Side-chain swaps in a minibinder against an STE family kinase domain protein

The target was an STE family protein kinase catalytic domain containing protein.

Target sequence: MTTKQKSWPQLKTNGVTRTVFLVGKYAVKIPCVHHNYAMFIEGIRSNLAEGRFVGYDPRAPIARTLYSNRFGLLNIQERVRPVSRKNKLFRLSLQELCLGSDFFNRDFILDDPKPDNFGYTAENKLVKIDYGN

Starting binder sequence: EEKAKMTREDFEPLAELIAAYFREVTRSSGGKYGAAFVVILLFFLALNGKDNPELLKEFLKEFKKYFKD

Backbone model:
């Protein structure tokens, strides 16, 4: 198996507020421009909110935001493997994350707690992908 | 602490994905293309303005290929 098959470039347009370009080890997030002005503004707000975590403690259970434009037009985040919607152990894993985390309270972790909002790092650590609320 | 350090190997597929997205938006929405283009261009400038101006130039060159009709 080659490394190129593990890191397929992907375009994610299913988000309401952000469009995501997955390239190499990066997730590149921009405000969504294919809905309406309100959703574009919400995408800016979400990028700015995630940008407050640039340089945050690397042990925290988030996909690391590595760069955030000061105008909310561009974020670059660590690319992680999404949790499968068929993962029947996801809820247990999420509960264990809430109990073991010293960095974020339960409400932060469980805000919109669907599998799409979580993933696994290369070290198989469960992390939150979308934390721009 | 590591800054995002995208290389040409990352930028080439990124340019292709951005162009594909822009074409899809232009095909399905008549009036929003200028705004989408400007956002994508600002994206570039923000990403590479200080650290890698030559890579920014390469991306813009590659990106323009998808809009010459």
């Amino acid at each position: 198996m080659t490394t190129k098959q593990k890191s397929w470039p992907q375009l994610k347009t299913n988000g309401v507020t952000r469009t995501v370009f997955l390239v190499g080890k990066y997730a590149v997030k921009i405000p969504c421009v294919h809905h309406n002005y309100a959703m574009f503004i919400e995408g800016i707000r979400s990028n700015l909110a995630e940008g407050r975590f640039v340089g945050y403690d690397p042990r925290a259970p988030i996909a690391r935001t590595l760069y955030s434009n000061r105008f909310g037009l561009l974020n670059i985040q660590e690319r992680v493997r999404p949790v499968s919607r068929k993962n029947k152990l996801f809820r247990l894993s999420l509960q264990e994350l809430c109990l073991g985390s010293d960095f974020f309270n339960r409400d932060f972790i469980l805000d919109d707690p669907k599998p799409d909002n979580f993933g696994y790092t290369a070290e198989n650590k469960l992390v939150k992908i979308d934390y721009g609320n | 602490e590591e800054k995002a350090k995208m290389t040409r190997e990352d930028f080439e597929p990124l340019a292709e994905l951005i162009a594909a997205y822009f074409r899809e938006v232009t095909r399905s929405s008549g009036g929003k293309y200028g705004a989408a283009f400007v956002v994508i261009l600002l994206f570039f400038l923000a990403l590479n303005g200080k650290d890698n101006p030559e890579l920014l130039k390469e991306f813009l060159k590659e990106f323009k290929k998808y809009f010459k009709d």

None of these binders was made or assayed, and all structures and binding effects are computed predictions.

The first design introduced Asp10Arg/Lys32Asn/Phe43Gln into the starting binder. Asp10, in helix 1, had rested against the target's Tyr26, while Lys32 and Phe43, in helix 2, had no stable partners. It ranked far worse, and the starting binder remained the current lead. No reliable binding pose emerged, so the responsible swap could not be identified.

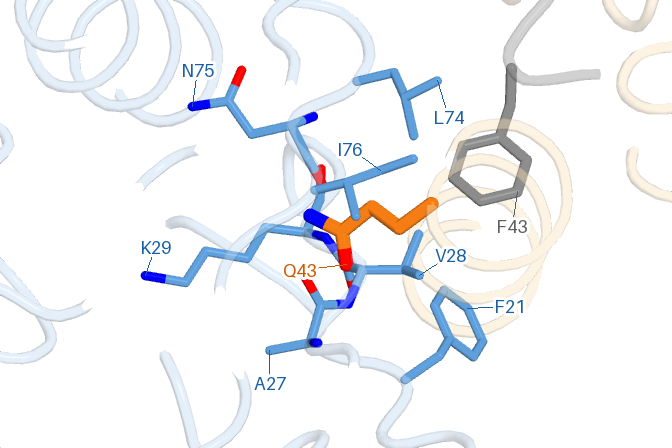
Phe43Gln overlaid on the earlier pose near the target's Phe21, Val28 and Leu74, with the old side chain gray, the new one orange and target residues blue. In every panel, a dashed line is a polar contact in that particular model; only those that persist from model to model count as bonds in the text.

Ala4Ile/Ile18Met changed an N-terminal loop residue touching the target's Leu66 and Ile76, and a helix 1 residue touching its Phe21. The predicted effect was positive, and this design became the current lead. Ile4 reached the target's Tyr26, Tyr67 and Ile76, Met18 stayed on Phe21, and the binder's Glu2 gained a salt bridge to the target's Arg64. Isoleucine may have filled the hydrophobic patch better than alanine, although neither swap was tried alone.

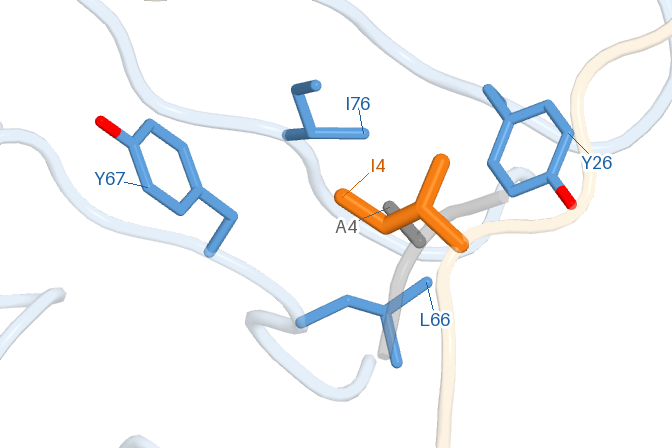
Ala4Ile with the target's Tyr26, Leu66, Tyr67 and Ile76.

In Leu14Glu/Asn48His, the helix 1 leucine had lain across the target's Phe21, Val23 and Val28, and the helix 2 asparagine had only grazed its Tyr67. This design ranked far worse and was dropped. It could not be placed reliably on the target, plausibly because burying a carboxylate against nonpolar strand residues is costly.

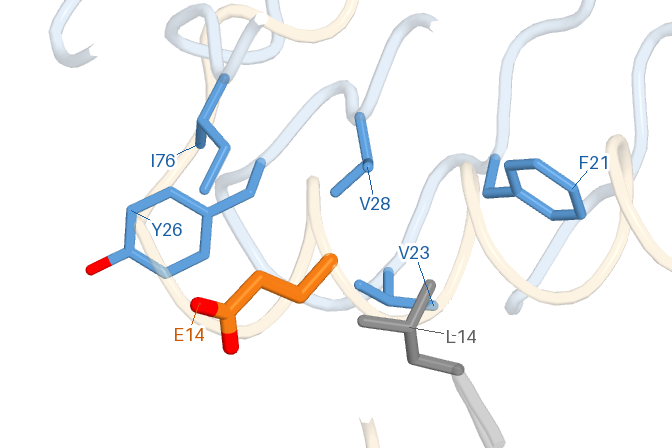
Leu14Glu overlaid on the earlier pose, with the target's Phe21, Val23 and Val28.

Glu2Asp/Leu41Thr altered the loop residue paired with the target's Arg64 and a helix 2 residue touching its Ile30. The ranking hardly moved, so the current lead stayed. The pose shifted and Thr41 lost steady contact, but Asp2 kept the salt bridge and touched the target's Leu66, suggesting that either acid could serve.

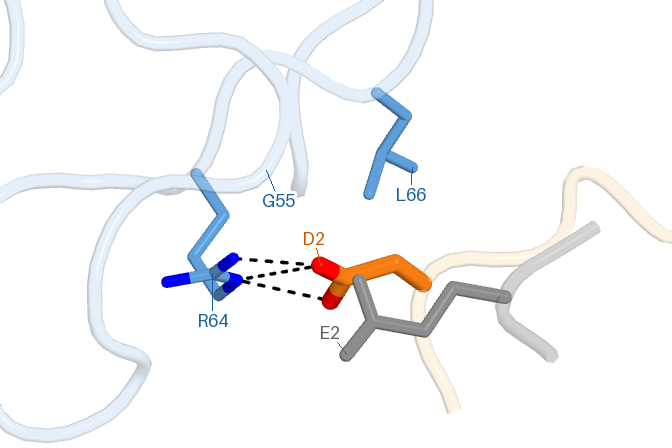
Glu2Asp with the target's Arg64 and Leu66.

Next came Ala20Arg/Ile40Val/Asn48Leu. Ala20, in helix 1, had no lasting contact, while Ile40 and Asn48, in helix 2, brushed the target's Leu73 and Tyr67, respectively. The swaps were expected to help and were carried forward. Val40 settled against the target's Ile30 and Leu73, and the binder's Tyr33 gained a hydrogen bond to the target's His35 backbone. Arg20 and Leu48 had no steady partners, so closer seating of helix 2 was a possible explanation, though no swap was isolated.

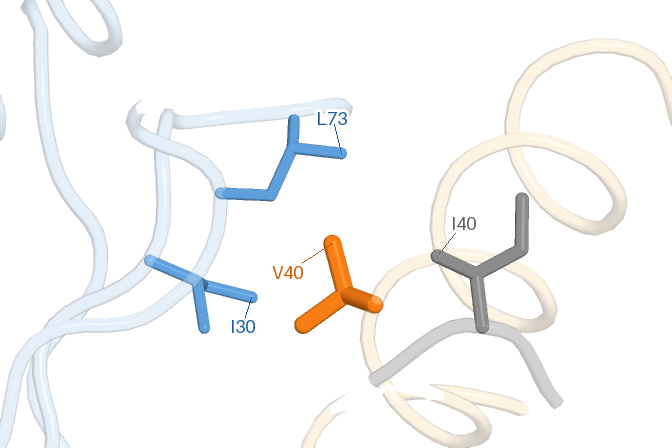
Ile40Val with the target's Ile30 and Leu73, the old binder overlaid on the new pose.

Leu17Asn/Tyr21Val replaced two helix 1 residues. Leu17 had touched the target's Pro9, Gln10 and Phe21. Tyr21 had contacted its Leu11, Thr13, Phe21 and Val33 and hydrogen-bonded to its Thr19 and His34. The predicted effect was strongly negative, and the pair was discarded. No dependable pose remained, probably because valine could supply neither tyrosine's reach nor its hydroxyl, while asparagine made a nonpolar contact polar.

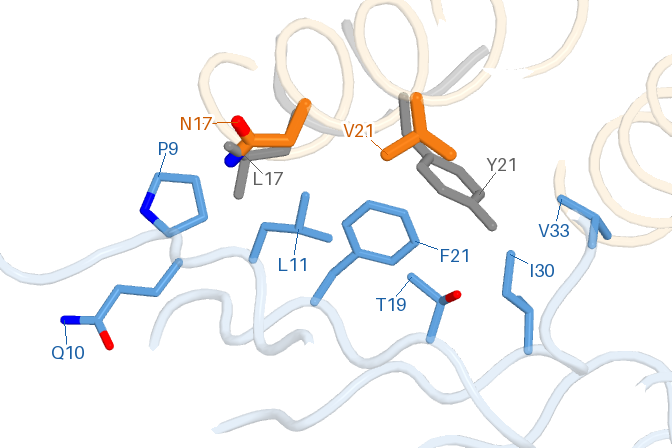
Leu17Asn/Tyr21Val with the target's Pro9, Leu11, Thr19, Phe21 and Val33.

Leu14Phe/Leu17Ile/Val40Ile exchanged hydrophobic residues, the leucines lying around the target's Phe21 and the valine on its Ile30 and Leu73. The design ranked about level with the current lead and was not adopted. Phe14 traded the target's Val28 for Pro9, Ile17 traded Gln10 for Leu11, and Ile40 kept the same partners. These sites apparently accepted different nonpolar shapes, which also weakened the case for Val40 as the source of the earlier gain.

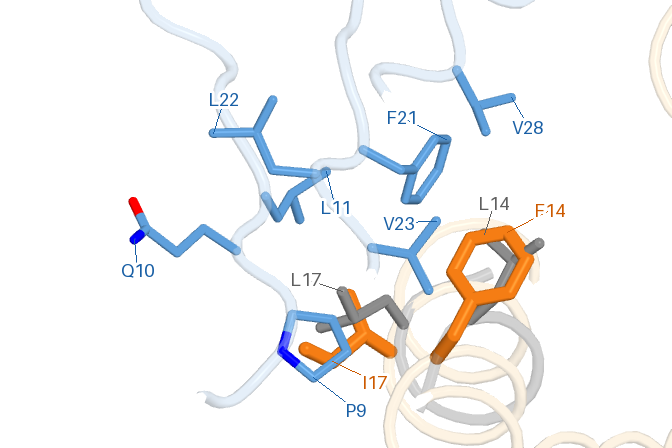
Leu14Phe/Leu17Ile with the target's Pro9, Leu11, Phe21 and Val23.

Glu2Ala removed the loop side chain that bridged to the target's Arg64 and touched its Leu66. The predicted effect was neutral, leaving the current lead in place. Ala2 merely skimmed the target's Leu66, so the salt bridge seemed dispensable, as solvent-exposed ion pairs often are.

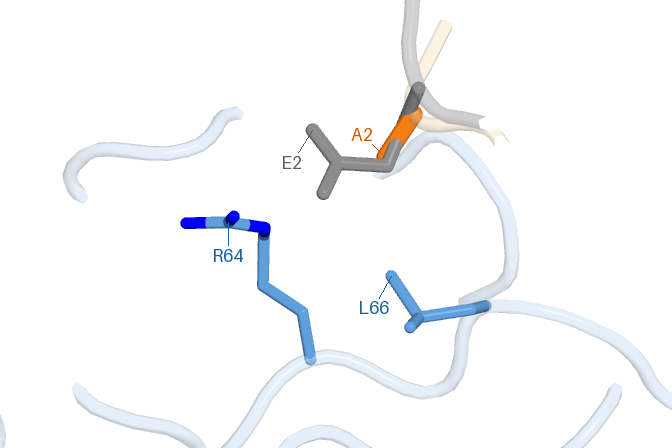
Glu2Ala with the target's Arg64 and Leu66.

Ser29Arg changed a helix 1 residue with no persistent target contact. The design ranked better and took over as the current lead. Arg29 formed hydrogen bonds to the backbone of the target's His34 and His35. Its long side chain, rich in hydrogen-bond donors, probably reached loop carbonyls that serine could not.

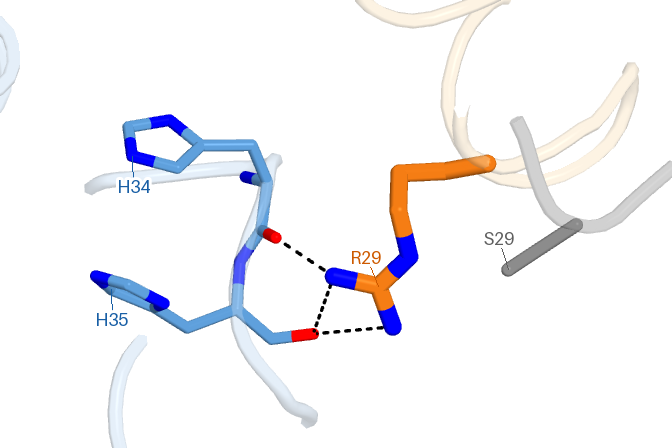
Ser29Arg with the target's His34 and His35.

Phe43Ser/Leu47Lys involved helix 2, where Phe43 now lay on the target's Phe71 and Leu73, and Leu47 on its Tyr67. These swaps were expected to help, and both were retained. Ser43 made only glancing contacts, whereas Lys47 lay against the target's Tyr67 and Leu74, and the binder's Phe22 gained contact with the target's Ile30 and Val33. Lysine's aliphatic stem may have suited this surface, or removing the ring may have let the helices settle.

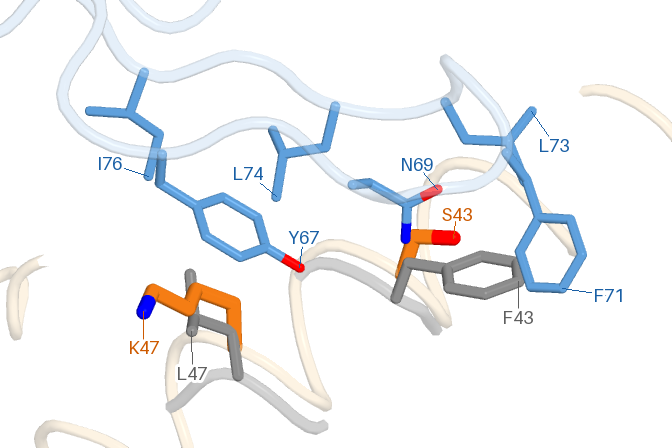
Phe43Ser/Leu47Lys with the target's Tyr67, Phe71, Leu73 and Leu74.

Pro13Asp replaced a helix 1 residue resting on the target's Pro9. It ranked much the same as the current lead and was not kept. Asp13 preserved that contact, suggesting that proline's ring was not required.

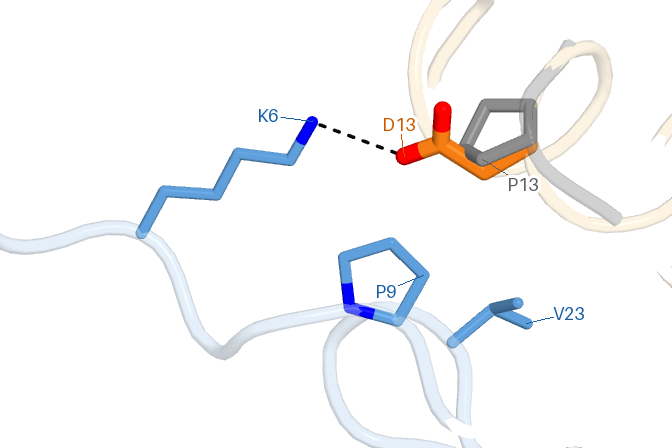
Pro13Asp with the target's Lys6, Pro9 and Val23.

Tyr33Met/Lys47Glu changed both ends of helix 2. Tyr33 had hydrogen-bonded to the target's His35 backbone and touched its Asn36, and Lys47 had contacted its Tyr67 and Leu74. The pair was expected to hurt and was set aside. Met33 touched the target's Val33 and Asn36 without the hydrogen bond, while Glu47 hydrogen-bonded to Tyr67 but left Leu74. Either loss could have mattered.

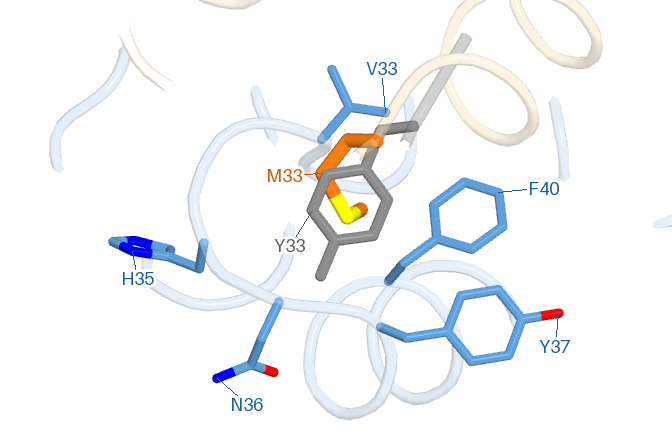
Tyr33Met, from the paired design, with the target's Val33, His35 and Asn36.

Tyr33Met was then tried alone, again replacing the tyrosine bonded to the target's His35 backbone. The ranking was essentially unchanged, as was the current lead. Met33 spread over the target's Val33, Asn36, Tyr37 and Phe40, perhaps offsetting the lost bond. This implicated Lys47Glu in the preceding decline.

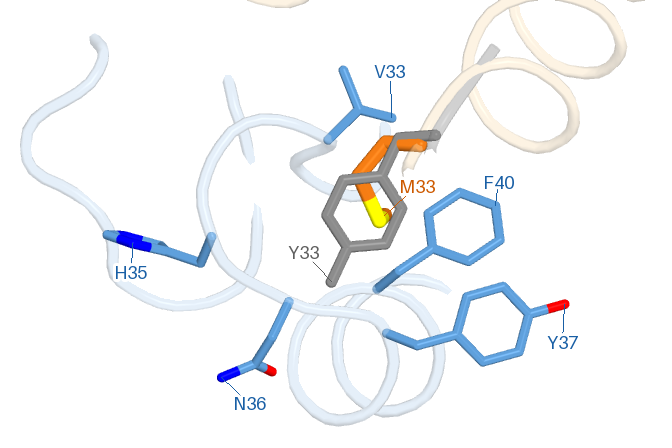
Tyr33Met alone with the target's Val33, Asn36, Tyr37 and Phe40.

In Lys5His/Ala36Phe, the loop lysine had hydrogen-bonded through its backbone to the target's Tyr26, and the helix 2 alanine had touched the target's Phe40. Little predicted effect followed, and neither swap was kept. His5 retained the bond, as main-chain interactions often allow. Phe36 contacted the target's Val33, Tyr37 and Phe40, but the binder's Ile4 and Lys47 lost contacts, possibly cancelling any benefit.

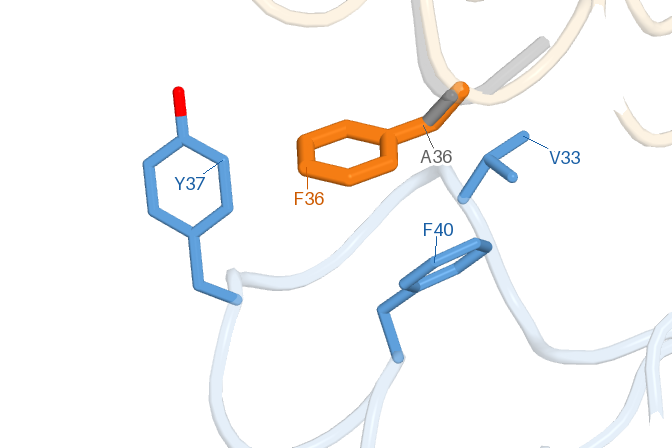
Ala36Phe with the target's Val33, Tyr37 and Phe40.

Asp10Asn/Leu17Thr returned to helix 1, where Asp10 now only skirted the target's Val23, Gly24 and Tyr26, and Leu17 covered its Pro9, Gln10 and Phe21. The design ranked worse and went no further. Asn10 touched the target's Val23, and Thr17 retained only Phe21. Reduced nonpolar coverage was the likely cause, consistent with position 17 tolerating isoleucine but not, in its paired design, asparagine.

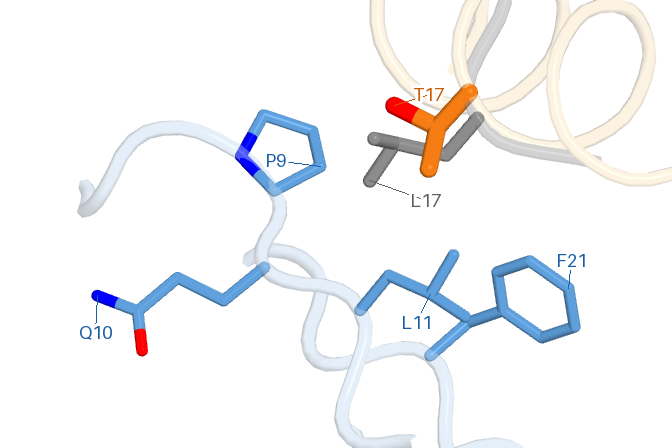
Leu17Thr with the target's Pro9, Gln10, Leu11 and Phe21.

Ala36Phe/Phe44Gly/Glu54Asp altered helix 2 residues touching the target's Phe40 and Leu74, respectively, and a helix 3 residue without steady contact. A large negative effect was predicted, and the current lead stood. Gly44 scarcely reached the target's Tyr67, Phe36 and Asp54 had no stable partners, and the binder's Tyr33 lost its hydrogen bond. Since Ala36Phe had been tolerated earlier, suspicion fell on glycine, which removed a hydrophobic side chain and tends to destabilize helices.

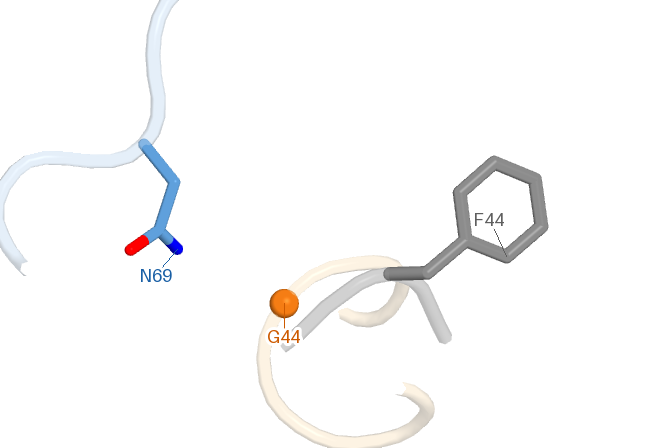
Phe44Gly with the target's Asn69, the old binder overlaid on the new pose.

Glu2Arg/Tyr33Arg replaced the binder's partners for the target's Arg64 and His35 backbone. The design ranked on a par with the current lead and was not adopted. Arg2 lost the salt bridge, again apparently at little cost. Arg33 touched the target's His34 and bonded to the His35 backbone, while the binder's Arg29 lost its bond there, suggesting that one donor substituted for the other.

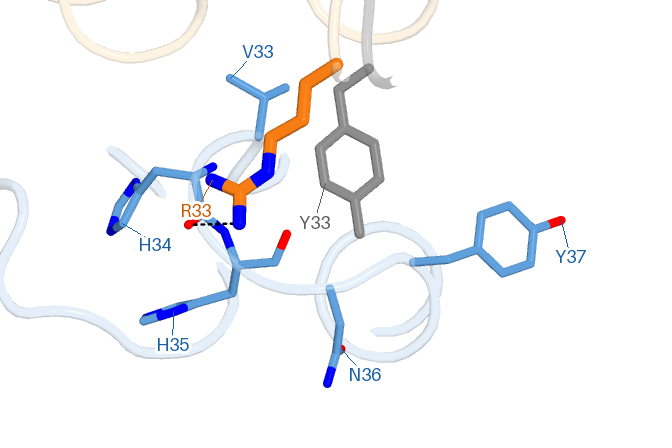
Tyr33Arg with the target's His34, His35 and Asn36.

The best design overall was the one that added Phe43Ser/Leu47Lys. It carried Ala4Ile/Ile18Met/Ala20Arg/Ser29Arg/Ile40Val/Phe43Ser/Leu47Lys/Asn48Leu, ranked far better than the starting binder and had a confidently predicted interface.

Final binder sequence: EEKIKMTREDFEPLAELMARYFREVTRSRGGKYGAAFVVVLLSFLAKLGKDNPELLKEFLKEFKKYFKD

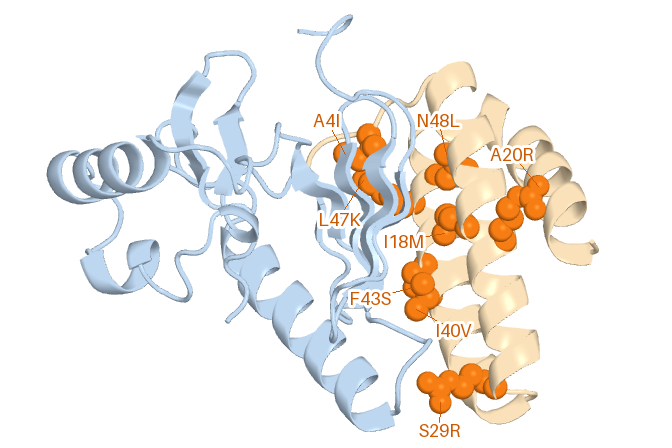
The final complex, with the target pale blue, the binder pale orange and side chains differing from the start shown as orange spheres.

The predictions favored a hydrophobic helix 1 face against the target's strands around Phe21, with leucine or phenylalanine at binder position 14, leucine or isoleucine at 17, methionine at 18, and Tyr21 hydrogen-bonding to the target's Thr19 and His34. Arginine at 29, reaching the target's His34 and His35 backbone, was the only improvement isolated to one swap. The favored binder also placed Ile4 among the target's Tyr26, Tyr67 and Ile76, valine or isoleucine at 40 against its Ile30, and Phe44 and Lys47 against its Leu74. Binder positions 2, 5, 13 and 33 were permissive, and 43 needed no aromatic ring. The predictions disfavored charged or polar residues at 14 and 17, a small residue at 21, glycine at 44 and glutamate at 47, although each of these was seen only alongside other swaps.